# Reshaping a nanobody against 3-oxoacyl-[acyl-carrier-protein] reductase

Our starting design is a 123-residue nanobody that sits mainly against loops of its target, 3-oxoacyl-[acyl-carrier-protein] reductase from Sporosarcina newyorkensis. Structures and outcomes alike are computed, with no assay behind them.

Target, possibly one domain of the enzyme: MSRLGKLLNKVAVVTGAAQGIGARISERLLEDGATVAMLDVNFDHLEQTANKLDPLGERVLALKCDVADQTDVKNTFSTIYEKLGKIDILINNAGITRDAFLPLVKCFVRRKDTYYDLLSE

Starting design: QVKLEESGGGSVQAGGSLRLSCAASGHTSRNRTMGWFRQVPGKEREGVARIMVNSNFIWYADSVRDRFTISQDNAKNTVYLQMNSLKLEDTAIYYCTLIADGDDDDDDDIEVWGQGTQVTVSS

A model of the two together, with the target as the first chain:
């Protein structure tokens, strides 16, 4: 549709986003036009990565989230939904299995075929 | 059915300013993105600026960053593009766009384009 990318009007969530594969996926989603919520337990590194990828603060919402803590996950996803209005794409790159994670968050994700679990085993 | 009413185009000398407006009417999802694309005849349309209305997240193409400002008036369902320091290469047809979620989770997004407004920058 546009040179800005195919993901205009899409909101993506990436767990484990502070570095490595999560950061690279976050960068690619931003290049394709998405708004990205970047989550990690290490907020200091997350904020550094978010500032490199989105120095004007236009497209990234960086949030500390421990995906092993069910309450933290639910609260974080509620915050994302409140601030961004939806979740279209979920990339689970943190060290929690799909079977433990997806039931906690599926009520927030609009389309189940947009859930990706990079650490699925 | 969503309709877009565009205004504010015209001719200006290089270095000048114009302000584009785009008012949306009809059903509007809270999860919508509005903005502008532009097209030079014979070339592909390119994005200029967008705003996610609910979150107020804003994006600009690198070619217009720091010169153009997008803003919104939610009470009027209207977005504005303030174009300053206009250059010859900004000459194009500017299309207001609205992308909104479909009514059901399985529906495709709603995509609406304005009729286009000519912006002409002369030396």

Numbering runs sequentially along each chain, following no antibody scheme. The binder's CDR1 loop hydrogen-bonds to target Asn9 and Gly85, while CDR2 lies across target Thr35, Arg59 and Leu84. The acidic CDR3 pairs with the target's Lys10, Lys86 and Arg110. Each round edits the working design, meaning the best binder so far.

## Round 1

Is asparagine 31 to proline, with glutamate 111 to aspartate, an upgrade? No, it is a predicted downgrade, and we keep the start.

Binder Asn31 hydrogen-bonds to the backbone of target Gly85, while binder Glu111 has no steady partner. Proline cannot donate a hydrogen bond and restricts the loop, which may matter, but the variant cannot be placed reliably.

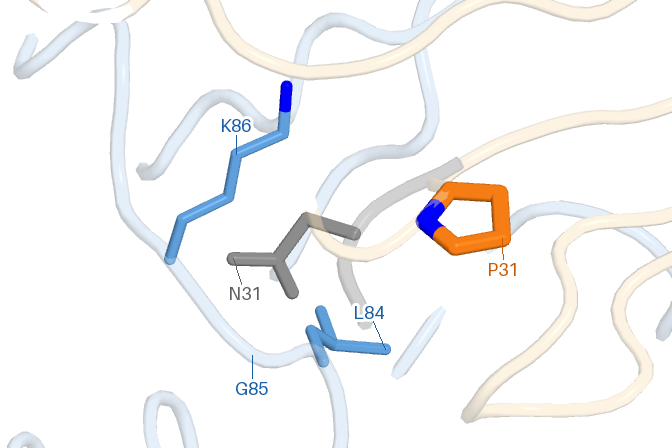
Asparagine 31 to proline, overlaid on the earlier pose, with the old side chain gray, the new one orange, and target Leu84, Gly85 and Lys86 blue. Here and below, any dashes link polar atoms that lie close in one sampled model; only those that persist from model to model count as bonds in the text.

## Round 2

Would aspartate 108 to asparagine, with aspartate 109 to phenylalanine, be preferred? No, the working design is predicted to bind better, and it stays.

Binder Asp108 only grazes target Arg111, but Asp109 forms a salt bridge with target Lys10. Phenylalanine cannot replace that charge, a plausible cost, though the new pose is uncertain.

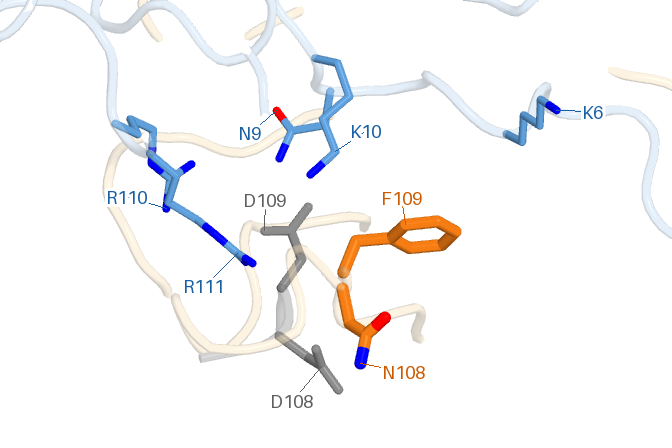
Aspartate 109 to phenylalanine and aspartate 108 to asparagine, with target Lys10, Arg110 and Arg111.

## Round 3

Consider phenylalanine 57 to methionine with aspartate 101 to leucine: do they raise, lower or preserve binding? They raise predicted binding, and both carry forward.

Met57 keeps target Arg59 and Val60 from the ring's broader footprint. Leu101 gives up salt bridges to target Lys86 and Arg110 but rests against both, and against target Tyr81. The binder shifts, gaining CDR2 hydrogen bonds and losing CDR1 ones, so neither edit can claim the credit.

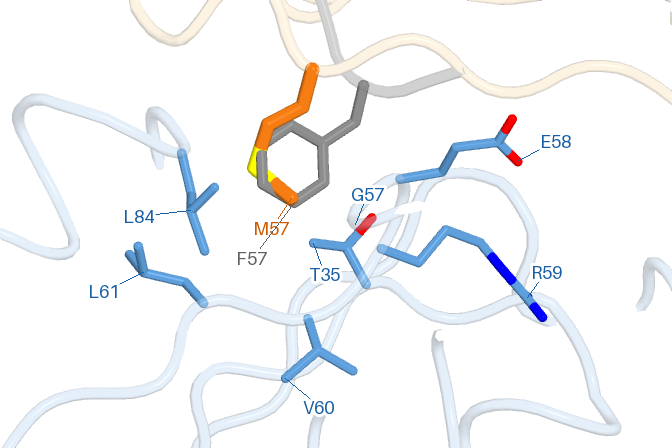
Phenylalanine 57 to methionine, with target Thr35, Arg59 and Val60.

## Round 4

Would you expect methionine 57 to leucine, with aspartate 106 to glutamine, to help? No, they are predicted to hinder engagement severely, and both are dropped.

Met57 lies against target Arg59 and Val60, whereas Asp106 merely brushes target Arg111 and Lys112. Branched leucine may fit less well than flexible methionine, but no dependable pose confirms this.

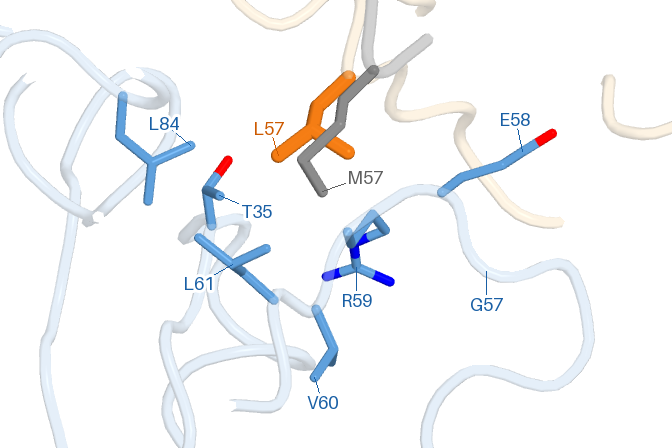
Methionine 57 to leucine, with target Thr35, Arg59 and Val60.

## Round 5

Do arginine 32 to tryptophan, arginine 50 to aspartate and leucine 101 to aspartate strengthen the binder's hold? Yes, modelled binding strengthens, and all three stay.

Position 50 trades a hydrogen bond to target Thr35 for a salt bridge with target Arg59. Asp101 brings salt bridges to target Lys10, Lys86 and Arg110, where leucine offers only packing. Position 32, previously unengaged, just reaches target Asn9. Better charge matching is a likely contributor, although the pose also moves.

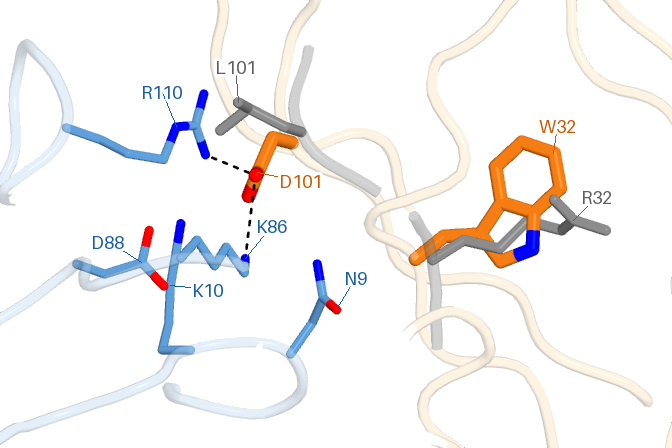
Leucine 101 to aspartate and arginine 32 to tryptophan, the old binder overlaid on the new pose, with target Asn9, Lys10, Lys86 and Arg110.

## Round 6

How does a variant with methionine 52 to histidine, serine 55 to tyrosine and isoleucine 99 to threonine compare? It is expected to underperform the working design badly, and is discarded.

In the working design, Met52 makes only glancing contacts, Ser55 meets target Leu84, and Ile99 covers target Leu8 and Asn9. Tyrosine might crowd its site and threonine supplies less nonpolar surface, but the variant's placement is unresolved.

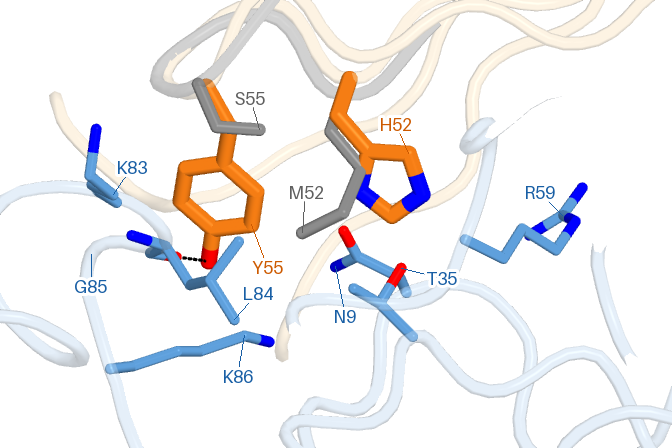
Serine 55 to tyrosine and methionine 52 to histidine, with target Asn9, Thr35 and Leu84.

## Round 7

Are serine 55 to alanine, isoleucine 99 to valine and aspartate 108 to proline an upgrade? Yes, a predicted upgrade, and this becomes the working design.

Ala55 keeps serine's contact with target Leu84. Val99 retains packing against target Asn9 but loses the backbone hydrogen bond there and the contact with target Leu8. Position 108 stays unengaged, while binder Met52 settles against target Asn9 and Val11. These contacts do not clearly explain the gain.

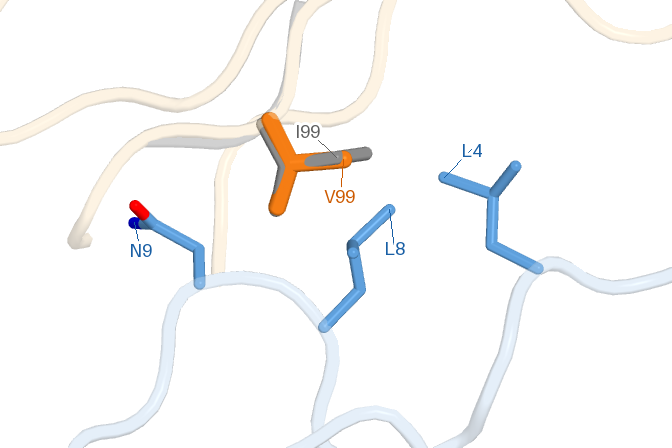
Isoleucine 99 to valine, with target Leu4, Leu8 and Asn9.

## Round 8

Would methionine 52 to arginine, with isoleucine 58 to methionine, be preferred? Yes, the variant is predicted to bind better, and we adopt both edits.

Where Met52 simply rests against target Asn9 and Val11, Arg52 hydrogen-bonds to the target's Asn9 and Lys10 backbone and its Asn9 and Thr35 side chains. Position 58 only skims target Glu58 either way. Arginine's reach and hydrogen-bond donors probably suit this polar patch, though the edit is not tested alone.

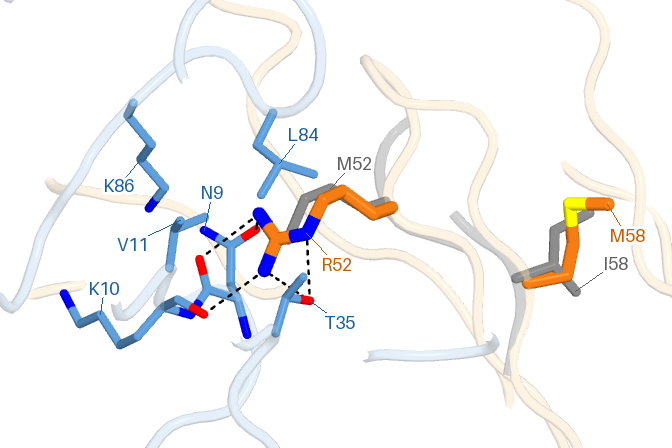
Methionine 52 to arginine and isoleucine 58 to methionine, with target Asn9, Lys10 and Thr35.

## Round 9

Take tryptophan 32 to asparagine, tryptophan 59 to asparagine and valine 99 to serine: does binding rise, fall or hold? Predicted binding falls sharply, so none is kept.

Trp32 is peripheral, but Trp59 lies along target Glu58 and Arg59, and Val99 now meets target Leu4, Leu8 and Asn9. Small polar replacements presumably sacrifice that packing, though no trustworthy pose emerges.

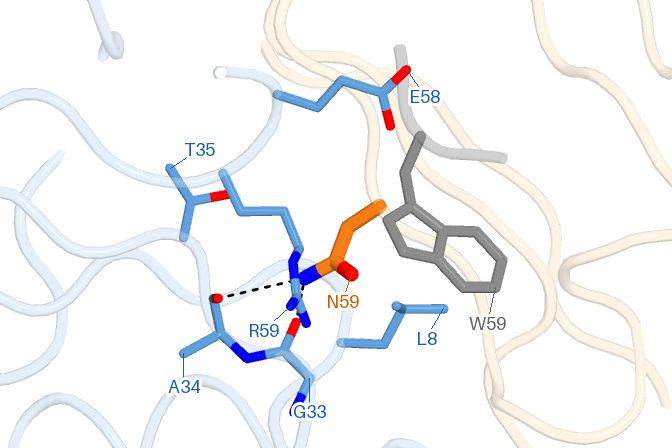
Tryptophan 59 to asparagine, with target Thr35, Glu58 and Arg59.

## Round 10

Would you expect arginine 52 to methionine, alanine 55 to serine and methionine 57 to phenylalanine to help? No, computed engagement is far poorer, and the working design stands.

Met52 touches target Thr35 without arginine's hydrogen bonds, a likely cost. Ser55 still meets target Leu84, and Phe57 adds contact with target Glu58 and Leu84, apparently without compensating.

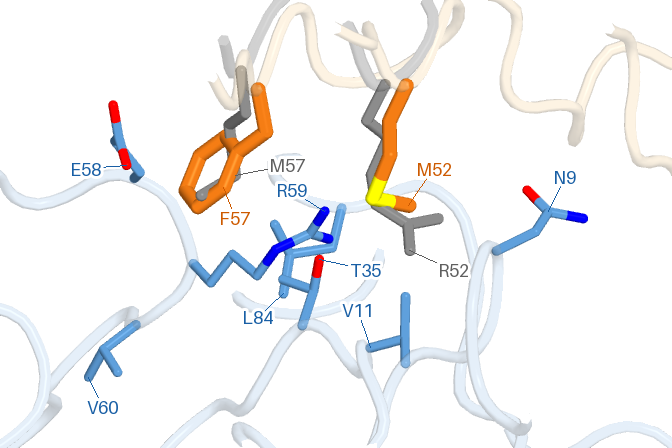
Methionine 57 to phenylalanine and arginine 52 to methionine, with target Asn9, Thr35 and Arg59.

## Round 11

Do valine 99 to alanine and aspartate 101 to glycine strengthen the hold? No, predicted binding gets much weaker, and we keep neither.

Ala99 still touches target Asn9 but no longer reaches target Leu4 or Leu8. Gly101 forfeits the salt bridges to target Lys10, Lys86 and Arg110. The binder also shifts and sheds CDR1 contacts, so several losses could contribute.

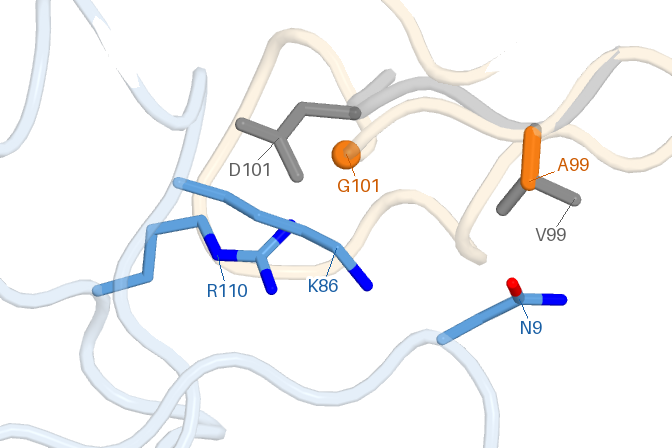
Aspartate 101 to glycine and valine 99 to alanine, the old binder overlaid on the new pose, with target Asn9, Lys86 and Arg110.

## Round 12

How does asparagine 54 to alanine, with methionine 57 to tyrosine, measure up? It is predicted to fall far short of the working design, and is set aside.

Position 54 has no steady partner either way. Tyr57 adds contact with target Glu58 and Leu84, but binder Arg52 loses hydrogen bonds to target Lys10 and Thr35 while bonding to the backbone of target Leu84. The ring may be disturbing its neighbour.

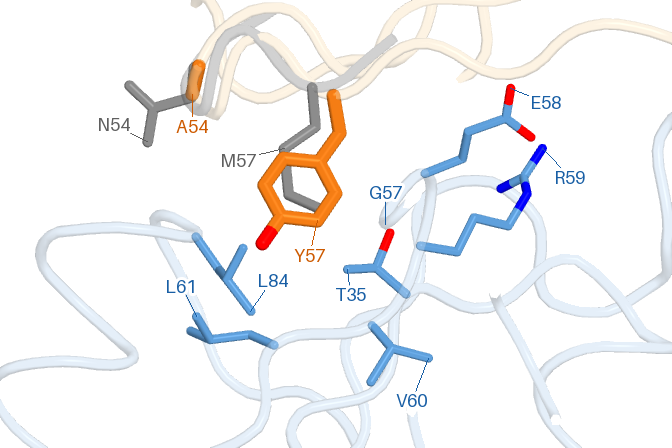
Methionine 57 to tyrosine and asparagine 54 to alanine, with target Thr35, Glu58, Arg59 and Leu84.

## Round 13

Are aspartate 50 to arginine, arginine 52 to methionine and asparagine 54 to isoleucine an upgrade? No, they are a steep predicted downgrade, and none carries forward.

Asn54 has no steady contact to lose. The other edits remove Asp50's charge pairing with target Arg59 and the donors that Arg52 offers around target Asn9. Either loss could matter, but the variant's position is uncertain.

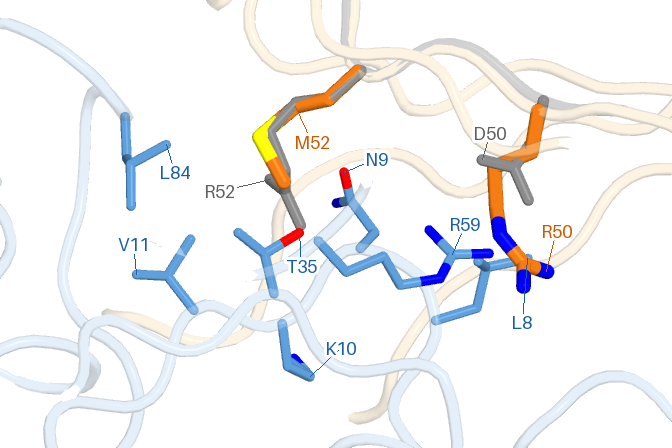
Arginine 52 to methionine and aspartate 50 to arginine, overlaid on the earlier pose, with target Asn9, Thr35 and Arg59.

## Round 14

Would tryptophan 59 to tyrosine, aspartate 104 to glycine and aspartate 105 to tryptophan be preferred? No, the working design is predicted to bind far better, and remains.

Tyr59 preserves contact with target Glu58 and Arg59, and Gly104 loses only a faint touch on target Arg110. Trp105 exchanges salt bridges with target Arg110 and Arg111 for packing against target Lys112, suggesting that lost charge matters.

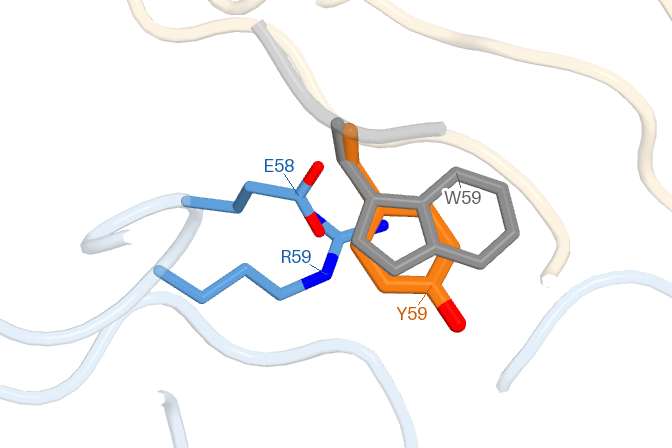
Tryptophan 59 to tyrosine, with target Glu58 and Arg59.

## Round 15

Consider asparagine 54 to serine, aspartate 101 to lysine and glutamate 111 to methionine: do they raise, lower or preserve binding? They greatly lower predicted binding, and are rejected.

Lys101 replaces aspartate's salt bridges with a positive charge beside target Arg110, probably causing repulsion, and binder Gly102 loses its backbone hydrogen bond to that arginine. Met111 loosens the contact with target Leu4, while Ser54 gains only glancing contact with target Lys83 and Leu84.

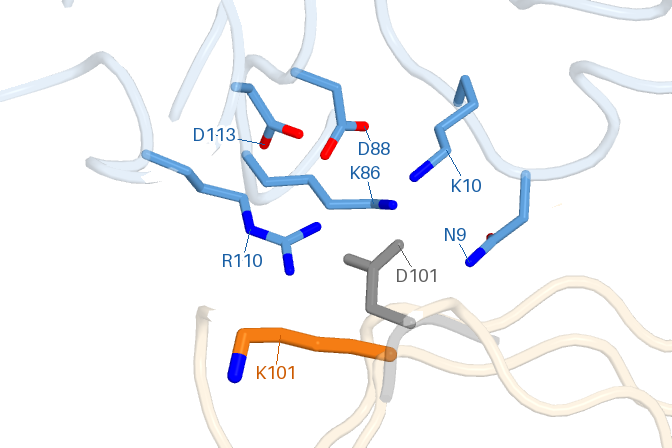
Aspartate 101 to lysine, with target Lys10, Lys86 and Arg110.

## What does this target want?

The best design comes from round 8 and is predicted to bind far better than the start, with a confidently modelled interface. Its new residues are Trp32, Asp50, Arg52, Ala55, Met57, Met58, Val99 and Pro108.

Final design: QVKLEESGGGSVQAGGSLRLSCAASGHTSRNWTMGWFRQVPGKEREGVADIRVNANMMWYADSVRDRFTISQDNAKNTVYLQMNSLKLEDTAIYYCTLVADGDDDDDPDIEVWGQGTQVTVSS

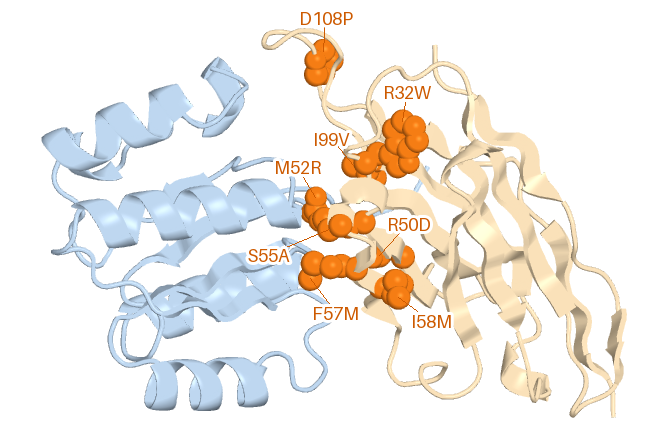
The final complex, with the target pale blue, the binder pale orange and side chains that differ from the start as orange spheres.

Every round combines edits, so preferences at single positions are inferences. The predictions favor acidic side chains at binder positions 101, 105 and 109, facing the target's Lys10, Lys86, Arg110 and Arg111, although leucine at 101 does appear in one improved design. They also favor Asp50 opposite target Arg59, and Arg52 donating hydrogen bonds around target Asn9, with further hydrogen bonds from binder Asn31 and Thr33.

For packing, they favor a small residue at 55 against target Leu84, flexible Met57 and broad Trp59 along target Arg59, and nonpolar Val99 against target Leu4 and Leu8.

They disfavor designs that put glycine or lysine at 101, strip charge from 105 or 109, take arginine from 52, or make 99 polar or smaller than valine. Leucine and aromatic rings at 57 also accompany poorer predictions, even though the rings touch more of the target.